User: The target is a PII-like signaling protein from Acidaminococcaceae. Where does this nanobody sit on it?

Target: MKFVKLYELKIFTAEDVLCGDEPFYKAVFKEARRLGLGGGTMIRADAGYGRQIRGNDGRAVPVFFSGSYNLPLIIEIVDTKEKLATLYPFLEKNGEKHFMAVIVPLTALHTKYVEENGAKLDRPPLPLMDEPDC

Starting nanobody: QVQLVESGGGSVQPGESLRLSCQASGRSVRLDIMAWYRQAPGKQRELVARILRSGEANYGDSAWGRFTISRDNTRNTVYLQMTSLNVEDTAVYYCNGMELDDEYPLLYTRYWGRGTQVTVSS

Backbone model:
Amino acid sequence: MKFVKLYELKIFTAEDVLCGDEPFYKAVFKEARRLGLGGGTMIRADAGYGRQIRGNDGRAVPVFFSGSYNLPLIIEIVDTKEKLATLYPFLEKNGEKHFMAVIVPLTALHTKYVEENGAKLDRPPLPLMDEPDC
Amino acid sequence: QVQLVESGGGSVQPGESLRLSCQASGRSVRLDIMAWYRQAPGKQRELVARILRSGEANYGDSAWGRFTISRDNTRNTVYLQMTSLNVEDTAVYYCNGMELDDEYPLLYTRYWGRGTQVTVSS
Repeated sequence: MKFVKLYELKIFTAEDVLCGDEPFYKAVFKEARRLGLGGGTMIRADAGYGRQIRGNDGRAVPVFFSGSYNLPLIIEIVDTKEKLATLYPFLEKNGEKHFMAVIVPLTALHTKYVEENGAKLDRPPLPLMDEPDC
Repeated sequence: QVQLVESGGGSVQPGESLRLSCQASGRSVRLDIMAWYRQAPGKQRELVARILRSGEANYGDSAWGRFTISRDNTRNTVYLQMTSLNVEDTAVYYCNGMELDDEYPLLYTRYWGRGTQVTVSS
């Protein structure tokens, strides 16, 4: 069994960051799917702090307060450096939004999942203006 | 410095074809991603197509099914084959290249060509 070099794009953001009328994380996933990135996971955290969090005192609120609480989100996408980079113009265009993006080099085990990742984009085209404008 | 020079633009009639070329030159001629954008009068610049060094390509909605992007990595040249042109394809077409840093993966540079005019009119 062999290993391959991949990268993880991590985006630290929050629930109330919007792209038009929808949450920013949904816009990120729509663009990532359109670009053929292999997959993504969103993690909603119970607590955190940072510039992306906009609570009363700049801190995340406890999860037991439901409704419009602004919980931290982490978006994780693993792919090759080149495929992840296709998303960078979208992130740069949205640079005024409250998120932090980092990239982490990884050594991934080459399994059947990794070998089959990046399936060809053989689907109807997505509306370009929905994605680039946010 | 990397320079991108477009060619192949011009005037054609509806239904005709054009092939755009963009040559990259300079100290670093290895571009990880190359793309074509266009901007029609009074409109925002939009992505037409992009291509990785592997040959994997993606197309904007306006180009899908009619345009084909390809690249020659040896010559650092990207092409856009446009078919079934209509008046709505009239725009300045811009070549774009993205160079990624080997040590700092989020560090990248984008290069833009000066553009080439494509006019479709009867």

Reply: It covers a largely helical face, with neighboring strands and part of the C-terminal loop. The structures are models, and every verdict on binding is calculated from them rather than measured. Numbering runs sequentially along each chain, without an antibody scheme.

User: The first trial is Y108L in CDR3. The binder's Tyr108 rests against target Tyr88 and hydrogen-bonds to Glu92. What happens?

Reply: Predicted binding is weaker, so the start remains the incumbent, the best design so far. No reliable pose emerges, but losing the ring and hydroxyl plausibly removes an anchor.

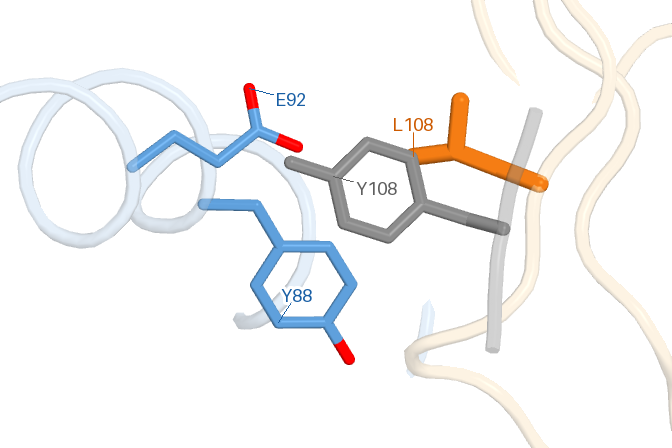
Y108L beside target Tyr88 and Glu92, with the old side chain gray, the new one orange and target residues blue. Each close-up shows one of several predicted models, with close polar atoms joined by dashes; the description keeps to bonds found in a majority of the models.

User: What about N58I in CDR2, where asparagine grazes target Arg34 and Leu35?

Reply: Predicted binding is essentially unchanged, and the incumbent stays. Isoleucine settles against target Leu35 and contacts appear elsewhere, without an evident benefit.

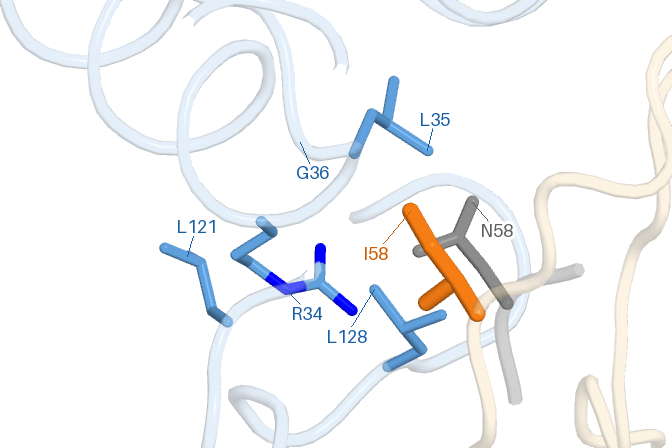
N58I near target Arg34, Leu35 and Gly36.

User: Binder Pro105 touches target Tyr7, Lys81 and Ile103. How does P105Y fare?

Reply: It is computed to be unfavorable and is dropped. The variant cannot be placed confidently; tyrosine may be too bulky, or CDR3 may need proline's rigidity.

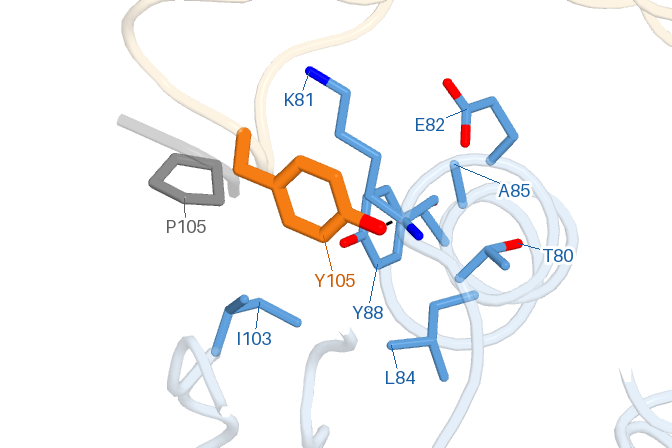
P105Y near target Lys81, Tyr88 and Ile103.

User: And N58L with D101N? Binder Asn58 skims target Arg34 and Leu35, while binder Asp101 hardly reaches target Lys81.

Reply: Predicted binding is stronger, and both mutations enter the incumbent. Leu58 lies against target Leu35, while the binder's Asn101 stays peripheral. Framework Gln44 and Arg45 gain contacts with target Met129 and Asp130, respectively. Hydrophobic packing may help, but neither mutation is tested alone.

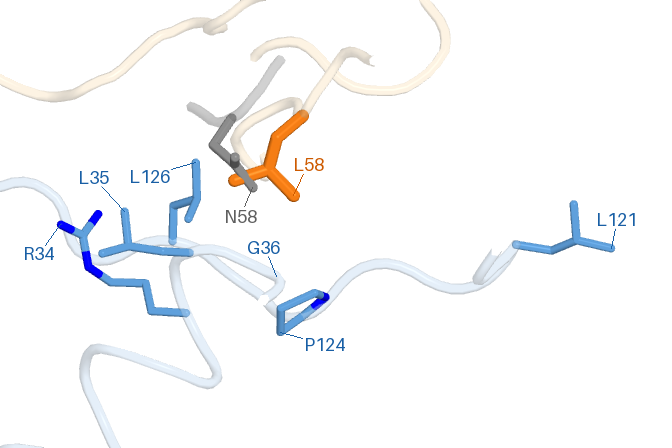
N58L near target Arg34, Leu35 and Pro124.

User: Next come R53Y, Y59E and P105F. In the binder, Arg53 has no steady partner, Tyr59 brushes target Arg123 and Pro124, and Pro105 meets target Ile103.

Reply: The combination is computed to be unfavorable and is discarded. It has no trustworthy pose. Another aromatic replacing proline is suspect, though either companion could be responsible.

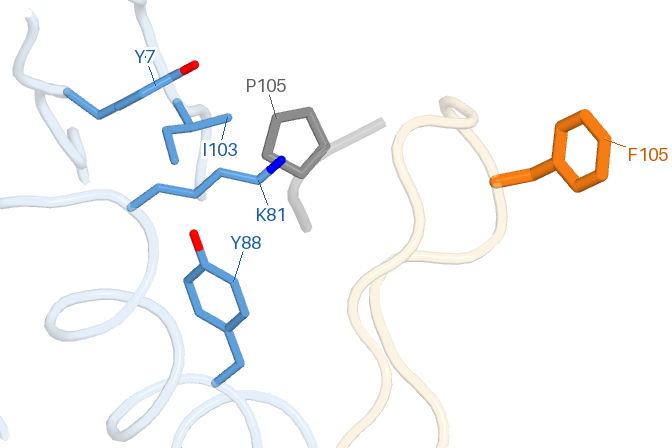
P105F, laid onto the earlier design's pose, near target Tyr7, Lys81, Tyr88 and Ile103.

User: Asp32 in CDR1 sits near target Glu82, another negative charge. What does D32F do?

Reply: Predicted binding is weaker, so aspartate stays. Phenylalanine finds no lasting partner, and binder Ile33 trades target Ala85 and Thr86 for Glu82. That rearrangement may outweigh any relief from repulsion.

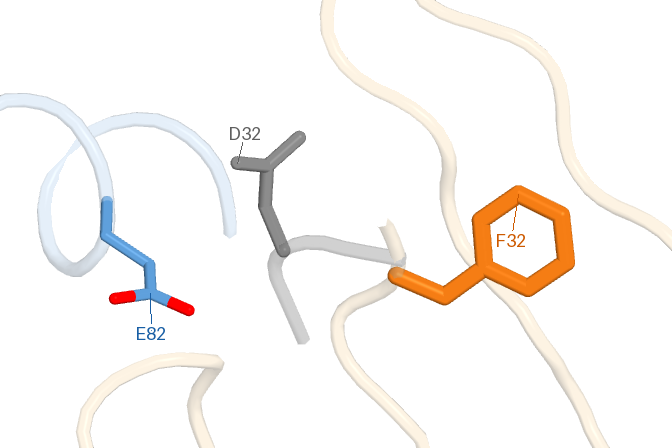
D32F beside target Glu82.

User: How about L106M? This CDR3 leucine nestles against target Tyr88, Val102 and Ile103.

Reply: The mutation is computed to be favorable and joins the incumbent. Methionine keeps those contacts and adds target Ala101. Its longer, flexible chain probably fits this hydrophobic patch between helix and strand more closely.

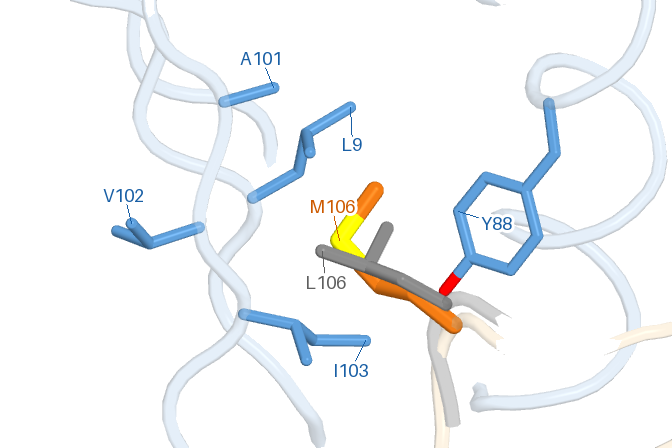
L106M among target Tyr88, Ala101, Val102 and Ile103.

User: Take D32G, R50Y and Y108L together. Binder Asp32 neighbors target Glu82, and binder Arg50 hydrogen-bonds to target Leu35's backbone. Binder Tyr108 contacts target Tyr88, Pro89 and Glu92.

Reply: Predicted binding is much weaker, and the incumbent stands. No dependable pose is available. Y108L is a plausible contributor given its earlier result, but the effects cannot be separated.

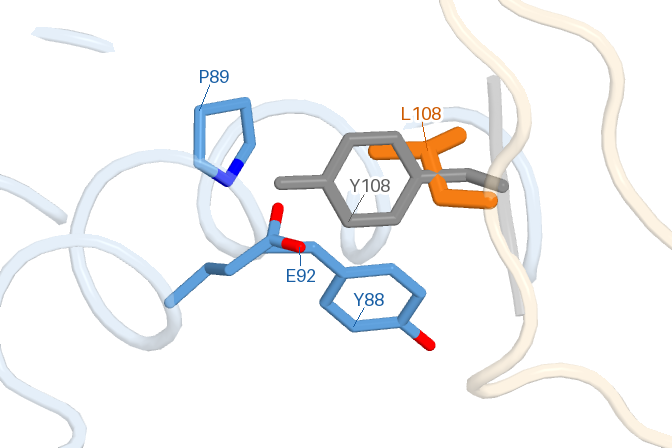
Y108L beside target Tyr88, Pro89 and Glu92.

User: What about R50Y alone, replacing the CDR2 arginine that bonds to target Leu35's backbone?

Reply: Here predicted binding is stronger, making this the incumbent. Tyrosine preserves the hydrogen bond and also presses against target Leu35 and Thr86. A ring with a polar tip seems to serve both roles.

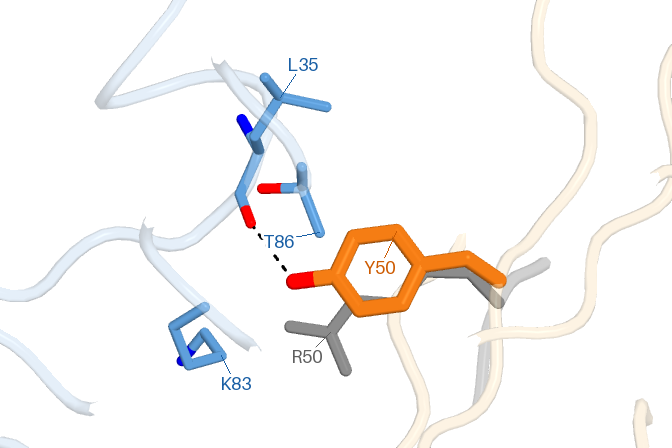
R50Y near target Leu35, Lys83 and Thr86.

User: Now Y50R with R110K. Binder Tyr50 engages target Leu35 and Thr86, and binder Arg110 leans on target Pro89.

Reply: This pair is computed to be strongly unfavorable and is rejected. Arg50 only grazes tyrosine's former partners, while Lys110 forms a salt bridge with target Glu131. Lost ring packing probably contributes, and the new charge pair does not rescue the design.

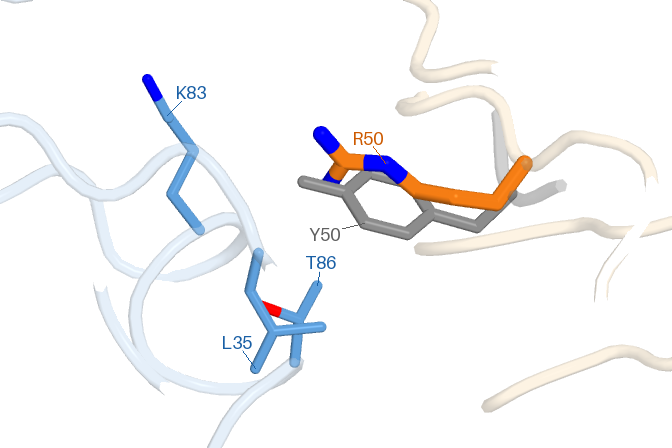
Y50R near target Leu35, Lys83 and Thr86.

User: And R110M, at that same contact with target Pro89?

Reply: It is computed to be about neutral, so the incumbent keeps arginine. Methionine also touches target Pro89, suggesting that this contact needs no positive charge.

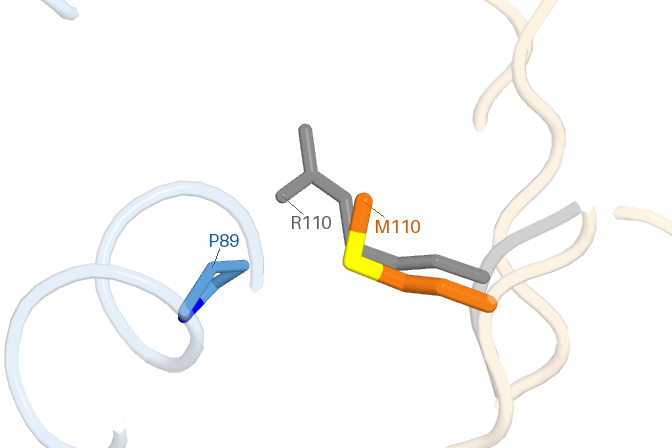
R110M beside target Pro89.

User: Met98 in CDR3 lies across target Ala85 and Pro89. What follows from M98I?

Reply: Predicted binding is far weaker, and the incumbent holds. Isoleucine scarcely reaches either residue. In this pose, its shorter, branched chain probably cannot span the gap.

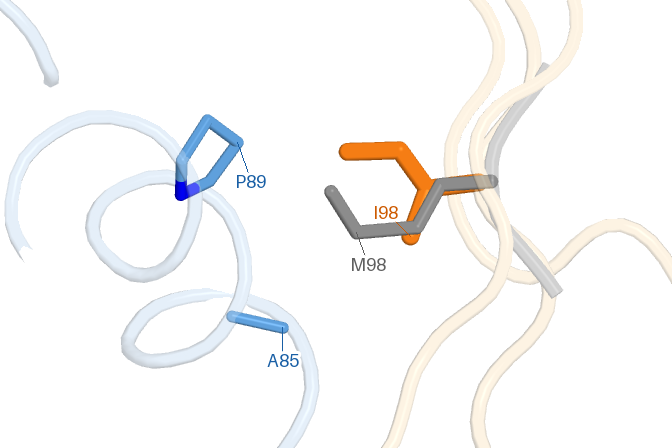
M98I beside target Ala85 and Pro89.

User: What of Y108G? The binder's tyrosine covers target Tyr88 and Pro89 and bonds to Glu92.

Reply: It is computed to be highly unfavorable and is set aside. The pose is uncertain, but removing the side chain with nothing to replace it likely leaves that patch uncovered.

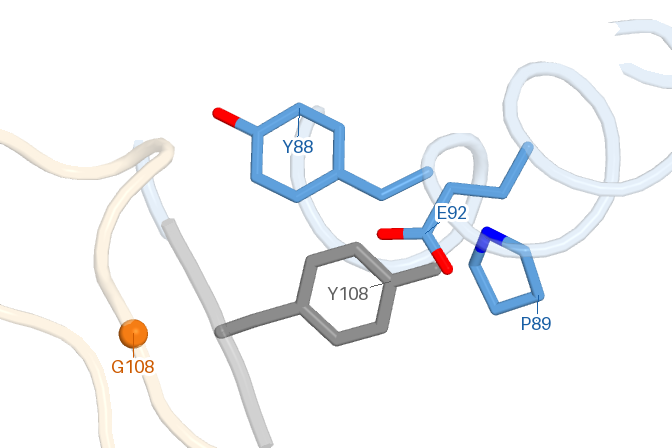
Y108G beside target Tyr88, Pro89 and Glu92.

User: Consider S28P, Y50R and M106F. Binder Ser28 has no regular contact, Tyr50 holds target Leu35 and Thr86, and Met106 meets target Tyr88 and Ala101 through Ile103.

Reply: Predicted binding is weaker, so none is kept. Pro28 stays unengaged, Arg50 retains only the backbone hydrogen bond, and Phe106 adds target Leu9 to methionine's contacts. Losing binder Tyr50 could explain the result, leaving phenylalanine's own effect unknown.

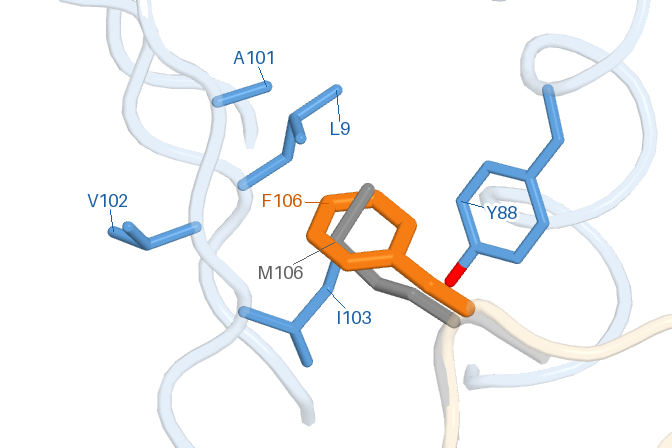
M106F among target Leu9, Tyr88 and Ile103.

User: How do L52P and G55L fare in CDR2? Leu52 touches target Glu82 and Lys83, while Gly55 has no stable partner.

Reply: Together they are computed to be unfavorable, leaving the incumbent in place. Pro52 merely brushes target Glu82, Leu55 finds no partner, and binder Glu56 loses its salt bridge to target Lys83. Adding proline or removing glycine could distort the loop.

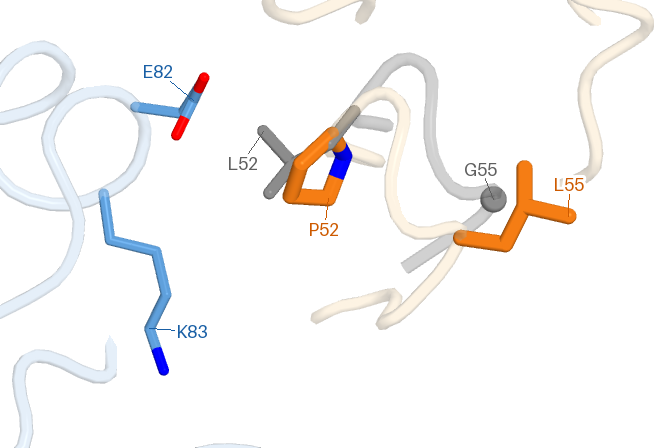
L52P and G55L near target Glu82 and Lys83.

User: What about M106N, where methionine contacts target Tyr88, Ala101, Val102 and Ile103?

Reply: Predicted binding is weaker, so methionine remains. Asparagine keeps only target Tyr88, and binder Pro105 loses target Ile103. A short polar chain appears poorly suited to this hydrophobic patch.

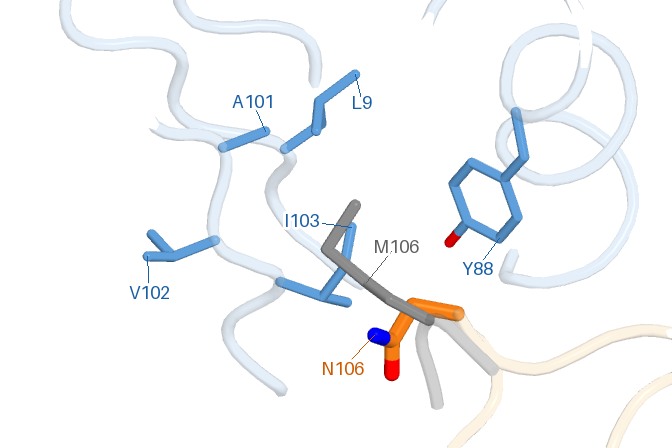
M106N among target Tyr88, Ala101, Val102 and Ile103.

User: And L52Y, replacing the leucine against target Glu82 and Lys83?

Reply: That mutation is computed to be unfavorable and is not adopted. Tyrosine keeps those partners and adds target Thr86, but binder Ile33 loses target Ala85. The larger ring may displace its neighbor.

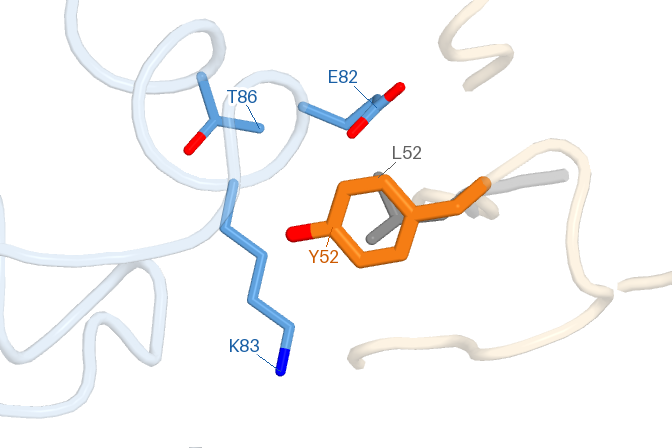
L52Y near target Glu82, Lys83 and Thr86.

User: What happens with M98I, Y108G and R110M together? Binder Met98 touches target Ala85 and Pro89, Tyr108 engages target Tyr88, Pro89 and Glu92, and Arg110 meets target Pro89.

Reply: Predicted binding is stronger, and all three enter the incumbent, although separately two are strongly unfavorable and one is neutral. The pose shifts. Gly108 has no steady contact, but Met110 now covers target Tyr88, Pro89 and Glu92, and Ile98 reaches target Ala85, Tyr88 and Pro89. Framework Tyr37 meets target Pro89, and binder Gln44 hydrogen-bonds to target Lys93. Removing the tyrosine plausibly lets methionine take over its patch and brings isoleucine within reach.

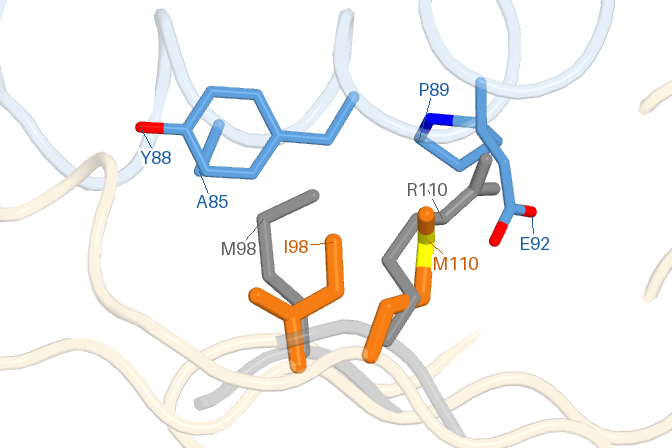
R110M and M98I, with the old binder laid onto the new pose, near target Ala85, Tyr88, Pro89 and Glu92.

User: Which design is best overall?

Reply: This last incumbent, carrying R50Y, N58L, M98I, D101N, L106M, Y108G and R110M. Its predicted binding is much stronger than the start's, with moderate confidence in the modeled interface.

Final nanobody: QVQLVESGGGSVQPGESLRLSCQASGRSVRLDIMAWYRQAPGKQRELVAYILRSGEALYGDSAWGRFTISRDNTRNTVYLQMTSLNVEDTAVYYCNGIELNDEYPMLGTMYWGRGTQVTVSS

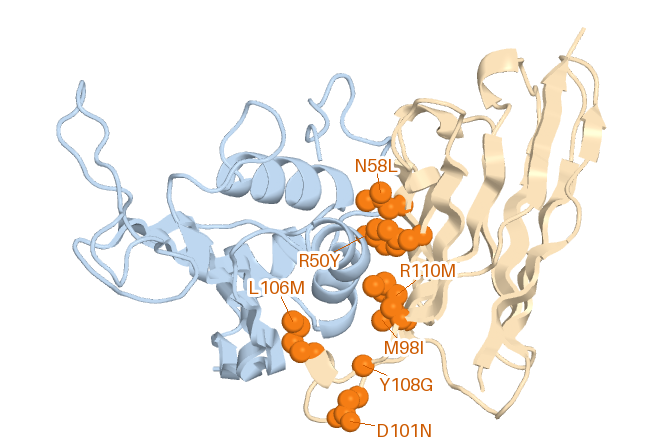
The whole final complex, with the target pale blue, the binder pale orange and side chains that differ from the start as orange spheres.

User: What does this target want from a binder?

Reply: The predictions favor hydrophobic coverage of target Ala85, Tyr88 and Pro89, best supplied here by binder Ile98 and Met110 as a set with Gly108. They favor flexible methionine at binder position 106 against the adjoining strand, with Pro105 retained beside it.

Around target Leu35, they favor binder Tyr50, which combines packing with a backbone hydrogen bond, alongside Leu58. Binder Leu52 and Leu100 rest against target Glu82, while the binder's acidic Glu56 and Asp102 pair with target Lys83 and Lys81, respectively.

They disfavor aromatics at binder positions 32, 52 and 105, asparagine at 106, a return to arginine at 50, and shortening 98 or 108 in isolation. Extra contacts alone do not ensure stronger predicted binding, and mutations that are costly separately can be favorable together when the pose adjusts.